User: The target is the M23 family metallopeptidase from Methanohalophilus portucalensis.

Target sequence: MEKRDEKNWPLPVSVHIPDDGDAGCFWEDREDRHHCGIDLYAEKGTPIFAIEEGEVVEIGIMTSPSMIGYWNKTYHLIVRGNSGIYYKYGEMGMTIPEKGSRVKKYDRIGEVGQVLNTEMIDNTSPKYIQALKEKNPAMLHLEIWGKYPVTDHKLYLGGNWFGSKKPPGLLDPLHYLHK

Starting minibinder: MKTEVEIIISKDYVVIEKVTEKDGRVRLSTSSIYREFLTDEDLKAIVKKIAKRLKGKAKVRIKDESN

Modelled complex:
């Protein structure tokens, strides 16, 4: 049985897609904001694979130590799939392809990152950050869009939506993933 | 449930760091953008929106490090 066409999945392992109301779920109500994608919890360094063949249209920095000293540098990467669906992979520790290049389905495009650099957390860090030193989560942040992701910077920030209604084109990743 | 939000405004960036603790679980949510992508008016609006939506629910701190 050939499994390549039966999987639309960005990680080498099957992880639980958060259910409605769970941490990291699609459109999670975070009181002041909503979550624009899903969080797929996996260890830092876990390879990330392209869900669909397409063109890399954007690569950018999501976090860096120049923003907050105890943050690692993490990236986002946007692939425009051949179907016209856009895949935004976020909180990546590194990216492999360059902007403008093409990727095939299942190409390795980078690896899972981790926002907090626990070696840089000390007694001058916020108390609630110090508490995370032993519970330092890592995940792939994945958004799926029917068009180029919205760039209205007063409403969309780092995978969070601060507007009232869902932005146009934002899709539920559950309908596009098969593990 | 305890929620803390820190909004750091610098010359180059606006950064929002949110930590929520509930039932012994801690969640980190981060946002960042280049400062030049936000007008002063837009920055005020997003900060005001966060503070309003979290009034009575969370500790929100604003640090202006633009100097």
């Amino acid at each position: 049985m050939e499994k390549r066409d039966e999987k639309n999945w960005p990680l080498p392992v099957s992880v639980h897609i958060p259910d409605d109301g769970d941490a990291g779920c699609f459109w999670e109500d975070r009181e002041d904001r909503h979550h624009c994608g899903i969080d797929l919890y996996a260890e830092k360094g876990t390879p990330i694979f392209a869900i669909e063949e397409g063109e890399v249209v954007e690569i950018g920095i999501m976090t860096s130590p120049s923003m907050i000293g105890y943050w690692n540098k993490t990236y986002h990467l946007i692939v425009r799939g051949n179907s016209g669906i856009y895949y935004k992979y976020g909180e990546m520790g590194m990216t492999i392809p360059e902007k403008g290049s093409r990727v095939k389905k299942y190409d390795r495009i980078g690896e899972v990152g981790q926002v907090l650099n626990t070696e840089m957390i000390d007694n001058t860090s916020p108390k609630y950050i110090q508490a995370l030193k032993e519970k330092n989560p890592a995940m792939l942040h994945l958004e799926i869009w029917g068009k180029y992701p919205v760039t209205d910077h007063k409403l969309y920030l780092g995978g969070n939506w601060f507007g009232s209604k869902k932005p146009p084109g934002l899709l539920d990743p559950l309908h596009y993933l098969h593990k | 449930m305890k929620t803390e939000v820190e909004i750091i405004i610098s010359k180059d960036y606006v950064v929002i760091e949110k930590v929520t603790e509930k039932d012994g679980r801690v969640r980190l949510s981060t946002s960042s953008i280049y400062r030049e992508f936000l007008t002063d008016e837009d920055l005020k609006a997003i900060v005001k929106k966060i503070a309003k939506r979290l009034k009575g629910k969370a500790k929100v701190r604003i640090k202006d490090e633009s100097n």

All structures and outcomes here come from computational prediction, with no experimental check.

Does I46R compromise binding?

Expert: Yes, severely, by prediction. Binder Ile46, in the helix, packs against the target's Phe162, whereas arginine hydrogen-bonds to the target's Lys154 backbone. That bond probably cannot replace the hydrophobic contact.

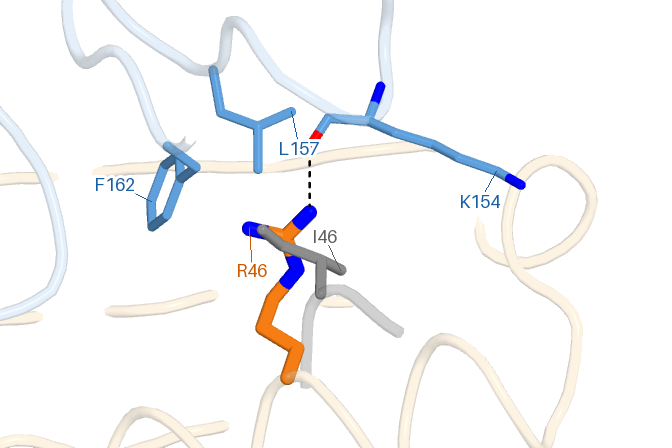
I46R near the target's Lys154 and Phe162, with the old side chain gray, the new one orange and target residues blue. Each close-up shows one of several predicted models, with close polar atoms joined by dashes; a bond that most other predictions lack is treated as absent in the text.

User: What's the likely effect of E17T+V26W+R27H?

Expert: Likely a large loss in binding. Binder Glu17, on strand 2, hydrogen-bonds to the target's Tyr70 and Trp71, while the shorter threonine only grazes that region. Binder Trp26 gains packing, but His27 gives up a salt bridge to the target's Glu28. Any of the three could contribute.

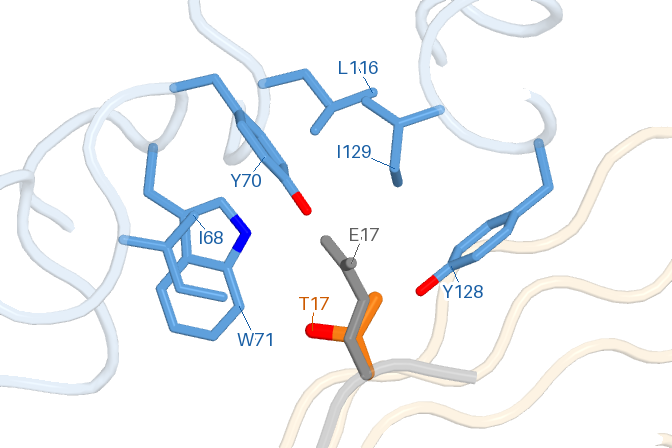
E17T beside the target's Ile68, Tyr70 and Trp71.

User: What's the effect of E17K on binding?

Expert: Negative, and strongly so, with no reliable pose predicted. Lysine reverses the charge and cannot accept hydrogen bonds, which suggests the target's Tyr70 and Trp71 need an acceptor here.

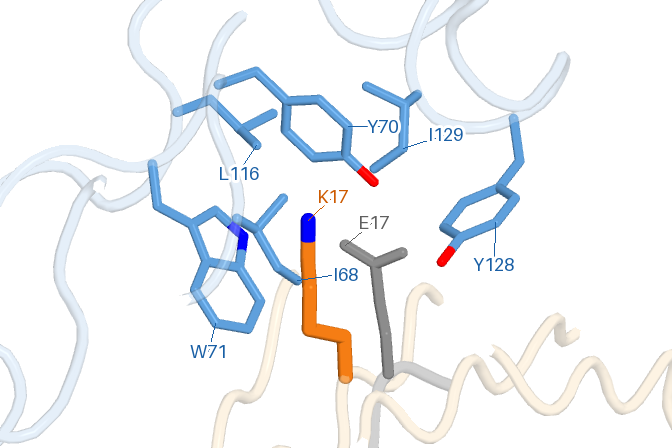
E17K beside the target's Tyr70, Trp71 and Ile129.

User: Does Y13N+D42S strengthen or weaken the complex?

Expert: It is predicted to weaken it greatly. Binder Tyr13 hydrogen-bonds to the target's Ser66 and covers its Met67, whereas asparagine hardly reaches. Binder Ser42 still touches the target's Lys154 but lacks aspartate's complementary charge. The two effects cannot be separated.

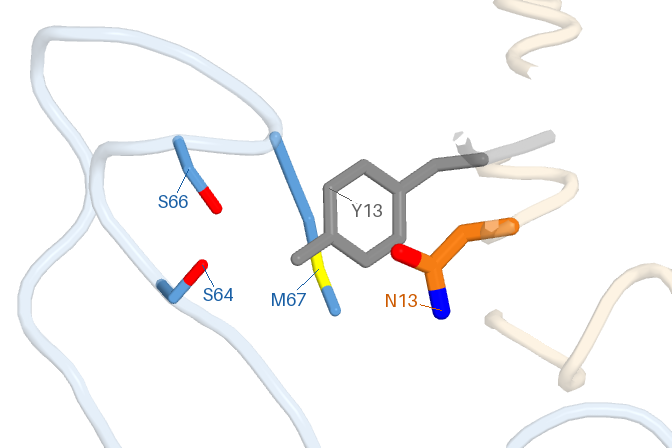
Y13N near the target's Ser66 and Met67.

User: Does S32N+I33S compromise binding relative to the parent sequence?

Expert: No, the predictions roughly match. On strand 3, binder Asn32 keeps the hydrogen bond to the target's Met62 backbone and adds contact with its Trp71, while binder Ser33 loses most packing on the target's His153 and Leu157. These changes may offset each other, so the parent sequence stays.

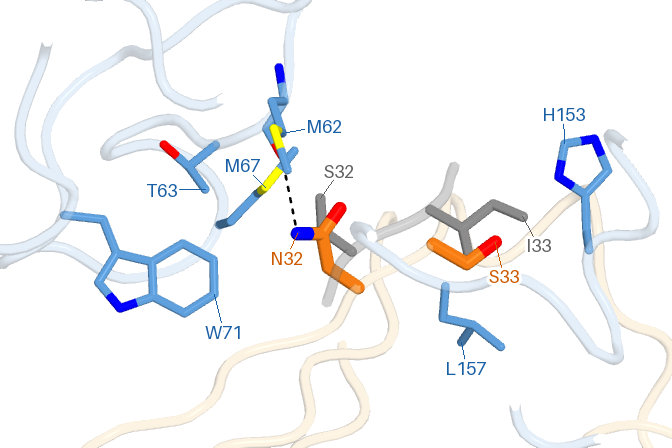
S32N+I33S among the target's Met62, Trp71, His153 and Leu157.

User: What's the likely effect of I16L+I50G?

Expert: Likely a steep loss, with no dependable pose. Binder Ile16 is marginal to the interface, but Ile50 rests on the target's Asp32 and Phe162. Glycine removes that side chain and may destabilize the helix, though leucine could also contribute.

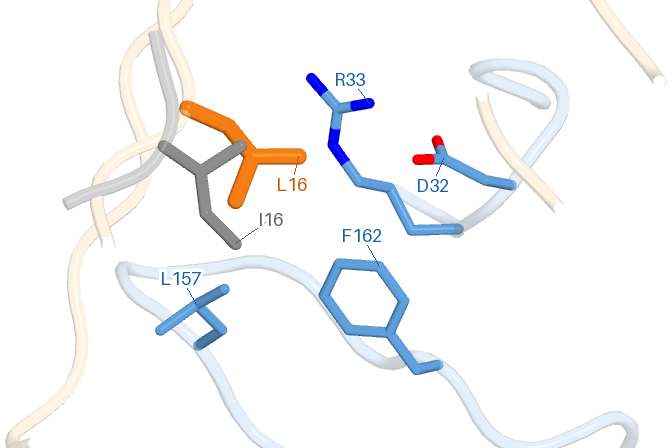
I16L near the target's Arg33, Leu157 and Phe162.

User: How does S31A affect binding?

Expert: Positive, by prediction. Binder Ser31 hydrogen-bonds to the target's Asn160 and Leu157 backbone, while alanine keeps only the packing on that leucine. Those bonds may not repay the cost of burying a hydroxyl. This variant becomes the parent sequence.

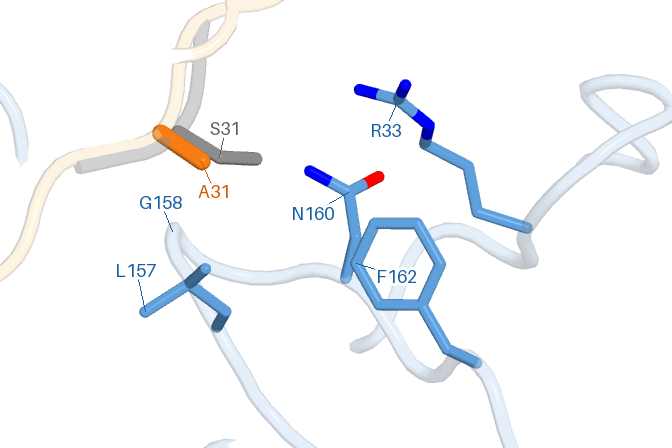
S31A beside the target's Leu157 and Asn160.

User: Does E4W+K18Y strengthen or weaken the complex?

Expert: It strengthens the modelled complex, and both substitutions carry forward. Binder Trp4 offers the target's Tyr128 a broader surface than glutamate does. Binder Tyr18 trades lysine's salt bridge with the target's Asp32 for a hydrogen bond and packing, and removes a positive charge beside its Arg33. Either could explain the gain.

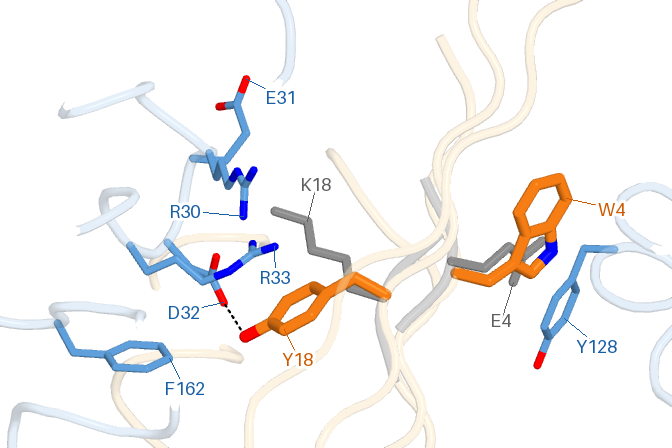
E4W+K18Y with the target's Asp32, Arg33 and Tyr128.

User: Does S32T compromise binding?

Expert: No, predicted binding is about equal. Threonine preserves the hydrogen bonds to the target's Met62 and Gly158 backbones, and added contact with its Trp71 brings no evident benefit. The parent sequence keeps serine.

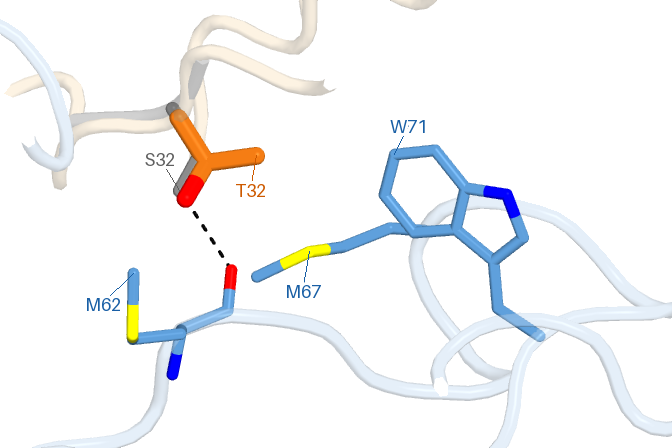
S32T beside the target's Met62, Met67 and Trp71.

User: What's the likely effect of S29G+S32N+E65I?

Expert: Likely a gain, making this the parent sequence. Binder Gly29 loses a hydrogen bond to the target's Arg33, Asn32 packs on the target's Met62 instead of bonding to it, and position 65 has no lasting contact either way. Binder Asp42 also gains a salt bridge to the target's Lys154. These contacts do not clearly explain the improvement or single out a substitution.

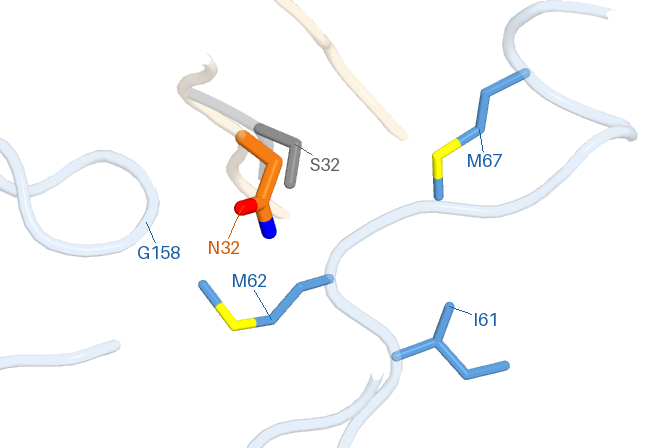
S32N near the target's Met62 and Gly158.

User: What's the verdict on D42Y?

Expert: Negative, with a large predicted drop. Tyrosine still packs on the target's Lys154 and hydrogen-bonds to its backbone, but the salt bridge disappears. This helix position appears to prefer a negative charge.

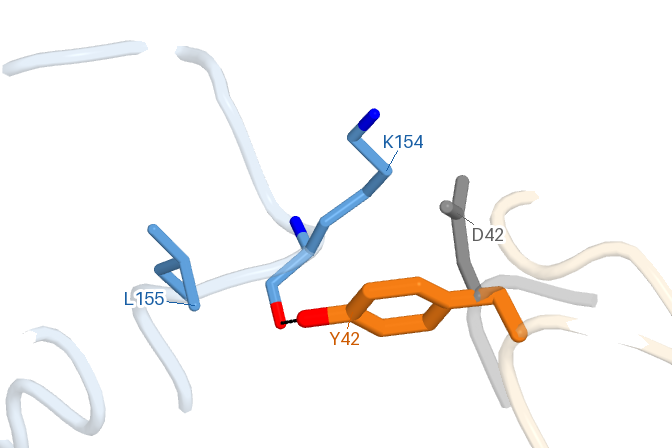
D42Y beside the target's Lys154 and Leu155.

User: Does E17Q+I33L+D42G strengthen or weaken the complex?

Expert: It is expected to weaken it. Binder Gln17 retains the hydrogen bonds to the target's Tyr70 and Trp71, but Leu33 and Gly42 both largely let go of the target's Lys154. Losing that hold is a plausible cause, although no substitution is isolated.

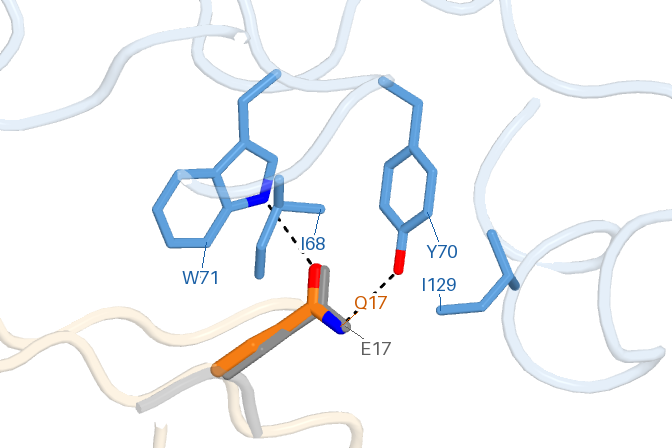
E17Q beside the target's Ile68, Tyr70 and Trp71.

User: Does E17D+R27S+A31V compromise binding?

Expert: Yes, heavily, and the predicted pose is uncertain. Binder Asp17 may be too short to reach the target's Tyr70 and Trp71, Ser27 cannot form a salt bridge with the target's Glu28, and Val31 might crowd the target's Leu157.

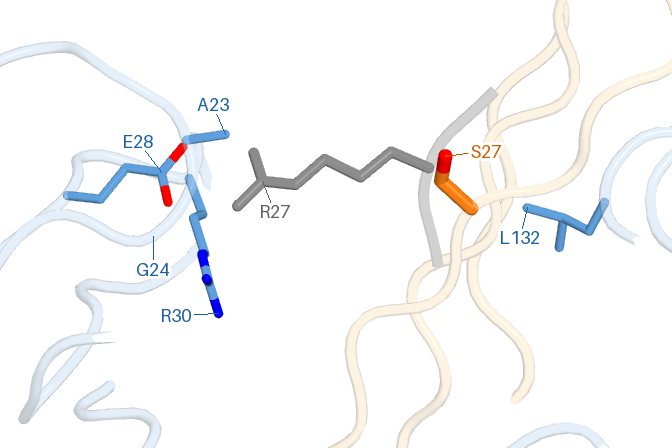
R27S near the target's Ala23 and Glu28, with the variant overlaid on the parent sequence's pose.

User: What's the likely effect of W4L+R53Y?

Expert: Likely a major loss, without a trustworthy pose. Binder Leu4 has less surface to offer the target's Tyr128. Binder Arg53 hydrogen-bonds to the backbones of the target's Asp32 and Phe162, a bridge that tyrosine probably cannot reproduce. Either change may be responsible.

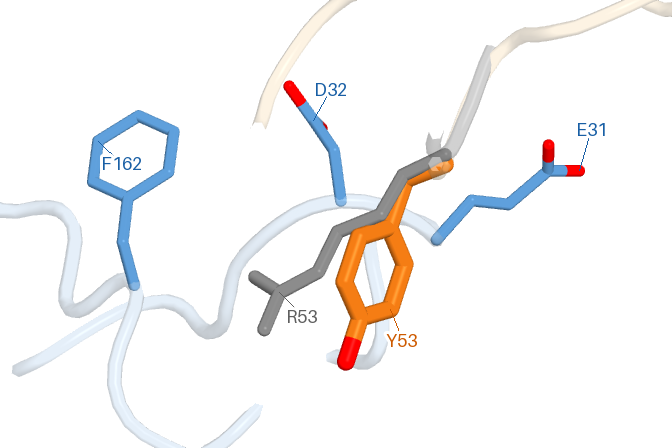
R53Y near the target's Asp32 and Phe162.

User: What does M1R+K49Y+R53M do to binding?

Expert: Negative, markedly so in the prediction, and the pose is unresolved. Binder Met1 and Lys49 only brush the target. Suspicion therefore falls on binder Met53, whose side chain cannot donate arginine's hydrogen bonds, though the other substitutions may matter.

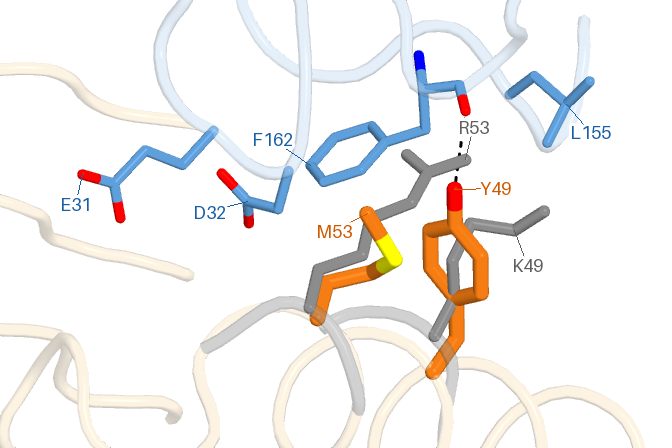
K49Y+R53M near the target's Asp32, Leu155 and Phe162.

User: Does V15F+L28V+K49M strengthen or weaken the complex?

Expert: It weakens it considerably in the prediction. Binder Phe15 meets the same target residues as valine, Met67 and Trp71, while binder Val28 loses the target's Val115. Binder Met49 gains packing on the target's Phe162. Crowding at position 15 or underfilling at 28 could outweigh that gain.

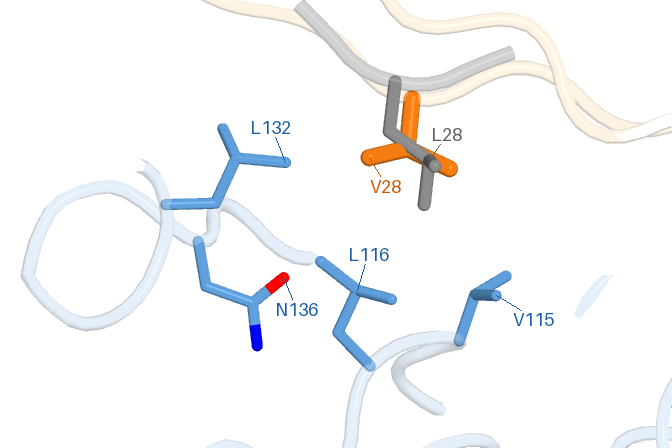
L28V among the target's Val115, Leu116 and Leu132.

User: Does M1F+E6R+I16K compromise binding?

Expert: Yes, the predicted loss is large, and no convincing pose emerges. All three original residues touch the target only lightly, so lost contacts explain little. A charge replacing binder Ile16 might disturb the binder's own packing.

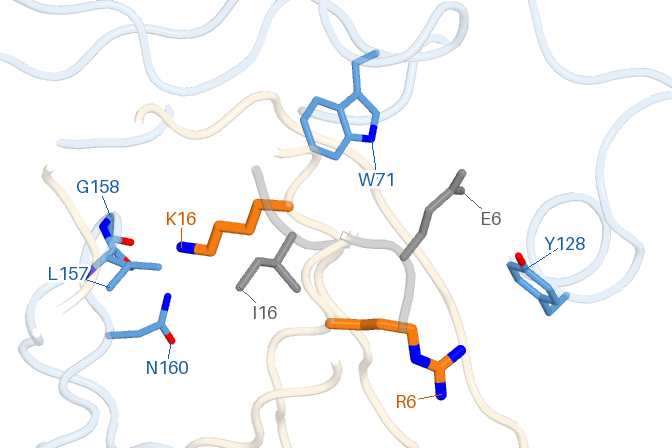
E6R+I16K near the target's Trp71, Tyr128 and Leu157, overlaid on the parent sequence's pose.

User: What's the likely effect of Y34A+I50F+R53A?

Expert: Likely a substantial loss. Binder Ala34 gives up only faint contacts, and Phe50 adds packing on the target's Leu157, but Ala53 loses both hydrogen bonds to the target's backbone. The pose shifts, and binder Tyr18 leaves the target's Asp32. A missing arginine anchor or the bulkier phenylalanine could be the cause.

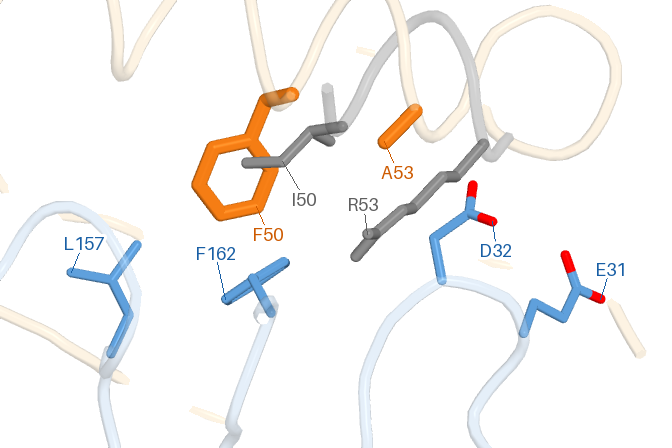
I50F+R53A near the target's Asp32, Leu157 and Phe162.

User: Which design is best overall?

Expert: The one carrying E4W+K18Y+S29G+S31A+S32N+E65I. It is predicted to bind far better than the starting design, with a confidently modelled interface.

Final sequence: MKTWVEIIISKDYVVIEYVTEKDGRVRLGTANIYREFLTDEDLKAIVKKIAKRLKGKAKVRIKDISN

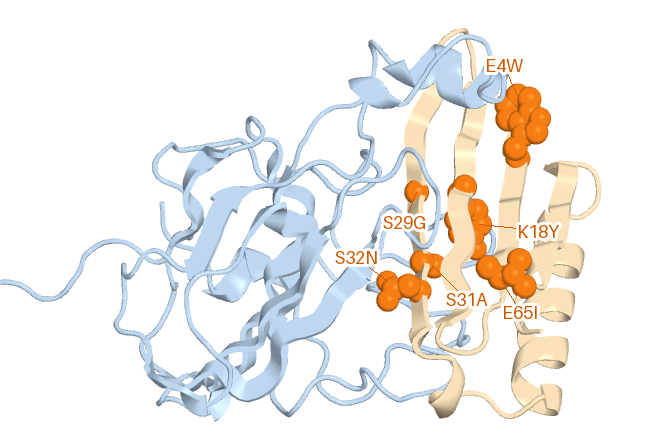
The final complex, with the target pale blue, the binder pale orange and side chains differing from the start as orange spheres.

User: What does this target want from a binder?

Expert: The predictions favor a long hydrogen-bond acceptor, glutamate, at binder position 17 facing the target's Tyr70 and Trp71, and an acid at 42 facing its Lys154. They favor hydrophobic isoleucines at 46 and 50 against the target's Phe162, and alanine at 31 against its Leu157. Binder position 32 tolerates serine, threonine or asparagine.

Evidence from combined substitutions also supports binder Arg53 bonding to the target's backbone, Arg27 pairing with the target's Glu28, and Val15 and Leu28 covering hydrophobic patches. It likewise supports aromatics at binder positions 4, 13 and 18, against the target's Tyr128, Met67 and Asp32 respectively.

The clearest things to avoid are a positive charge at binder position 17 or 46 and tyrosine in place of the acid at 42. Shortening the side chain at 17 or replacing Arg53 also looks unfavorable, though those changes never appear alone.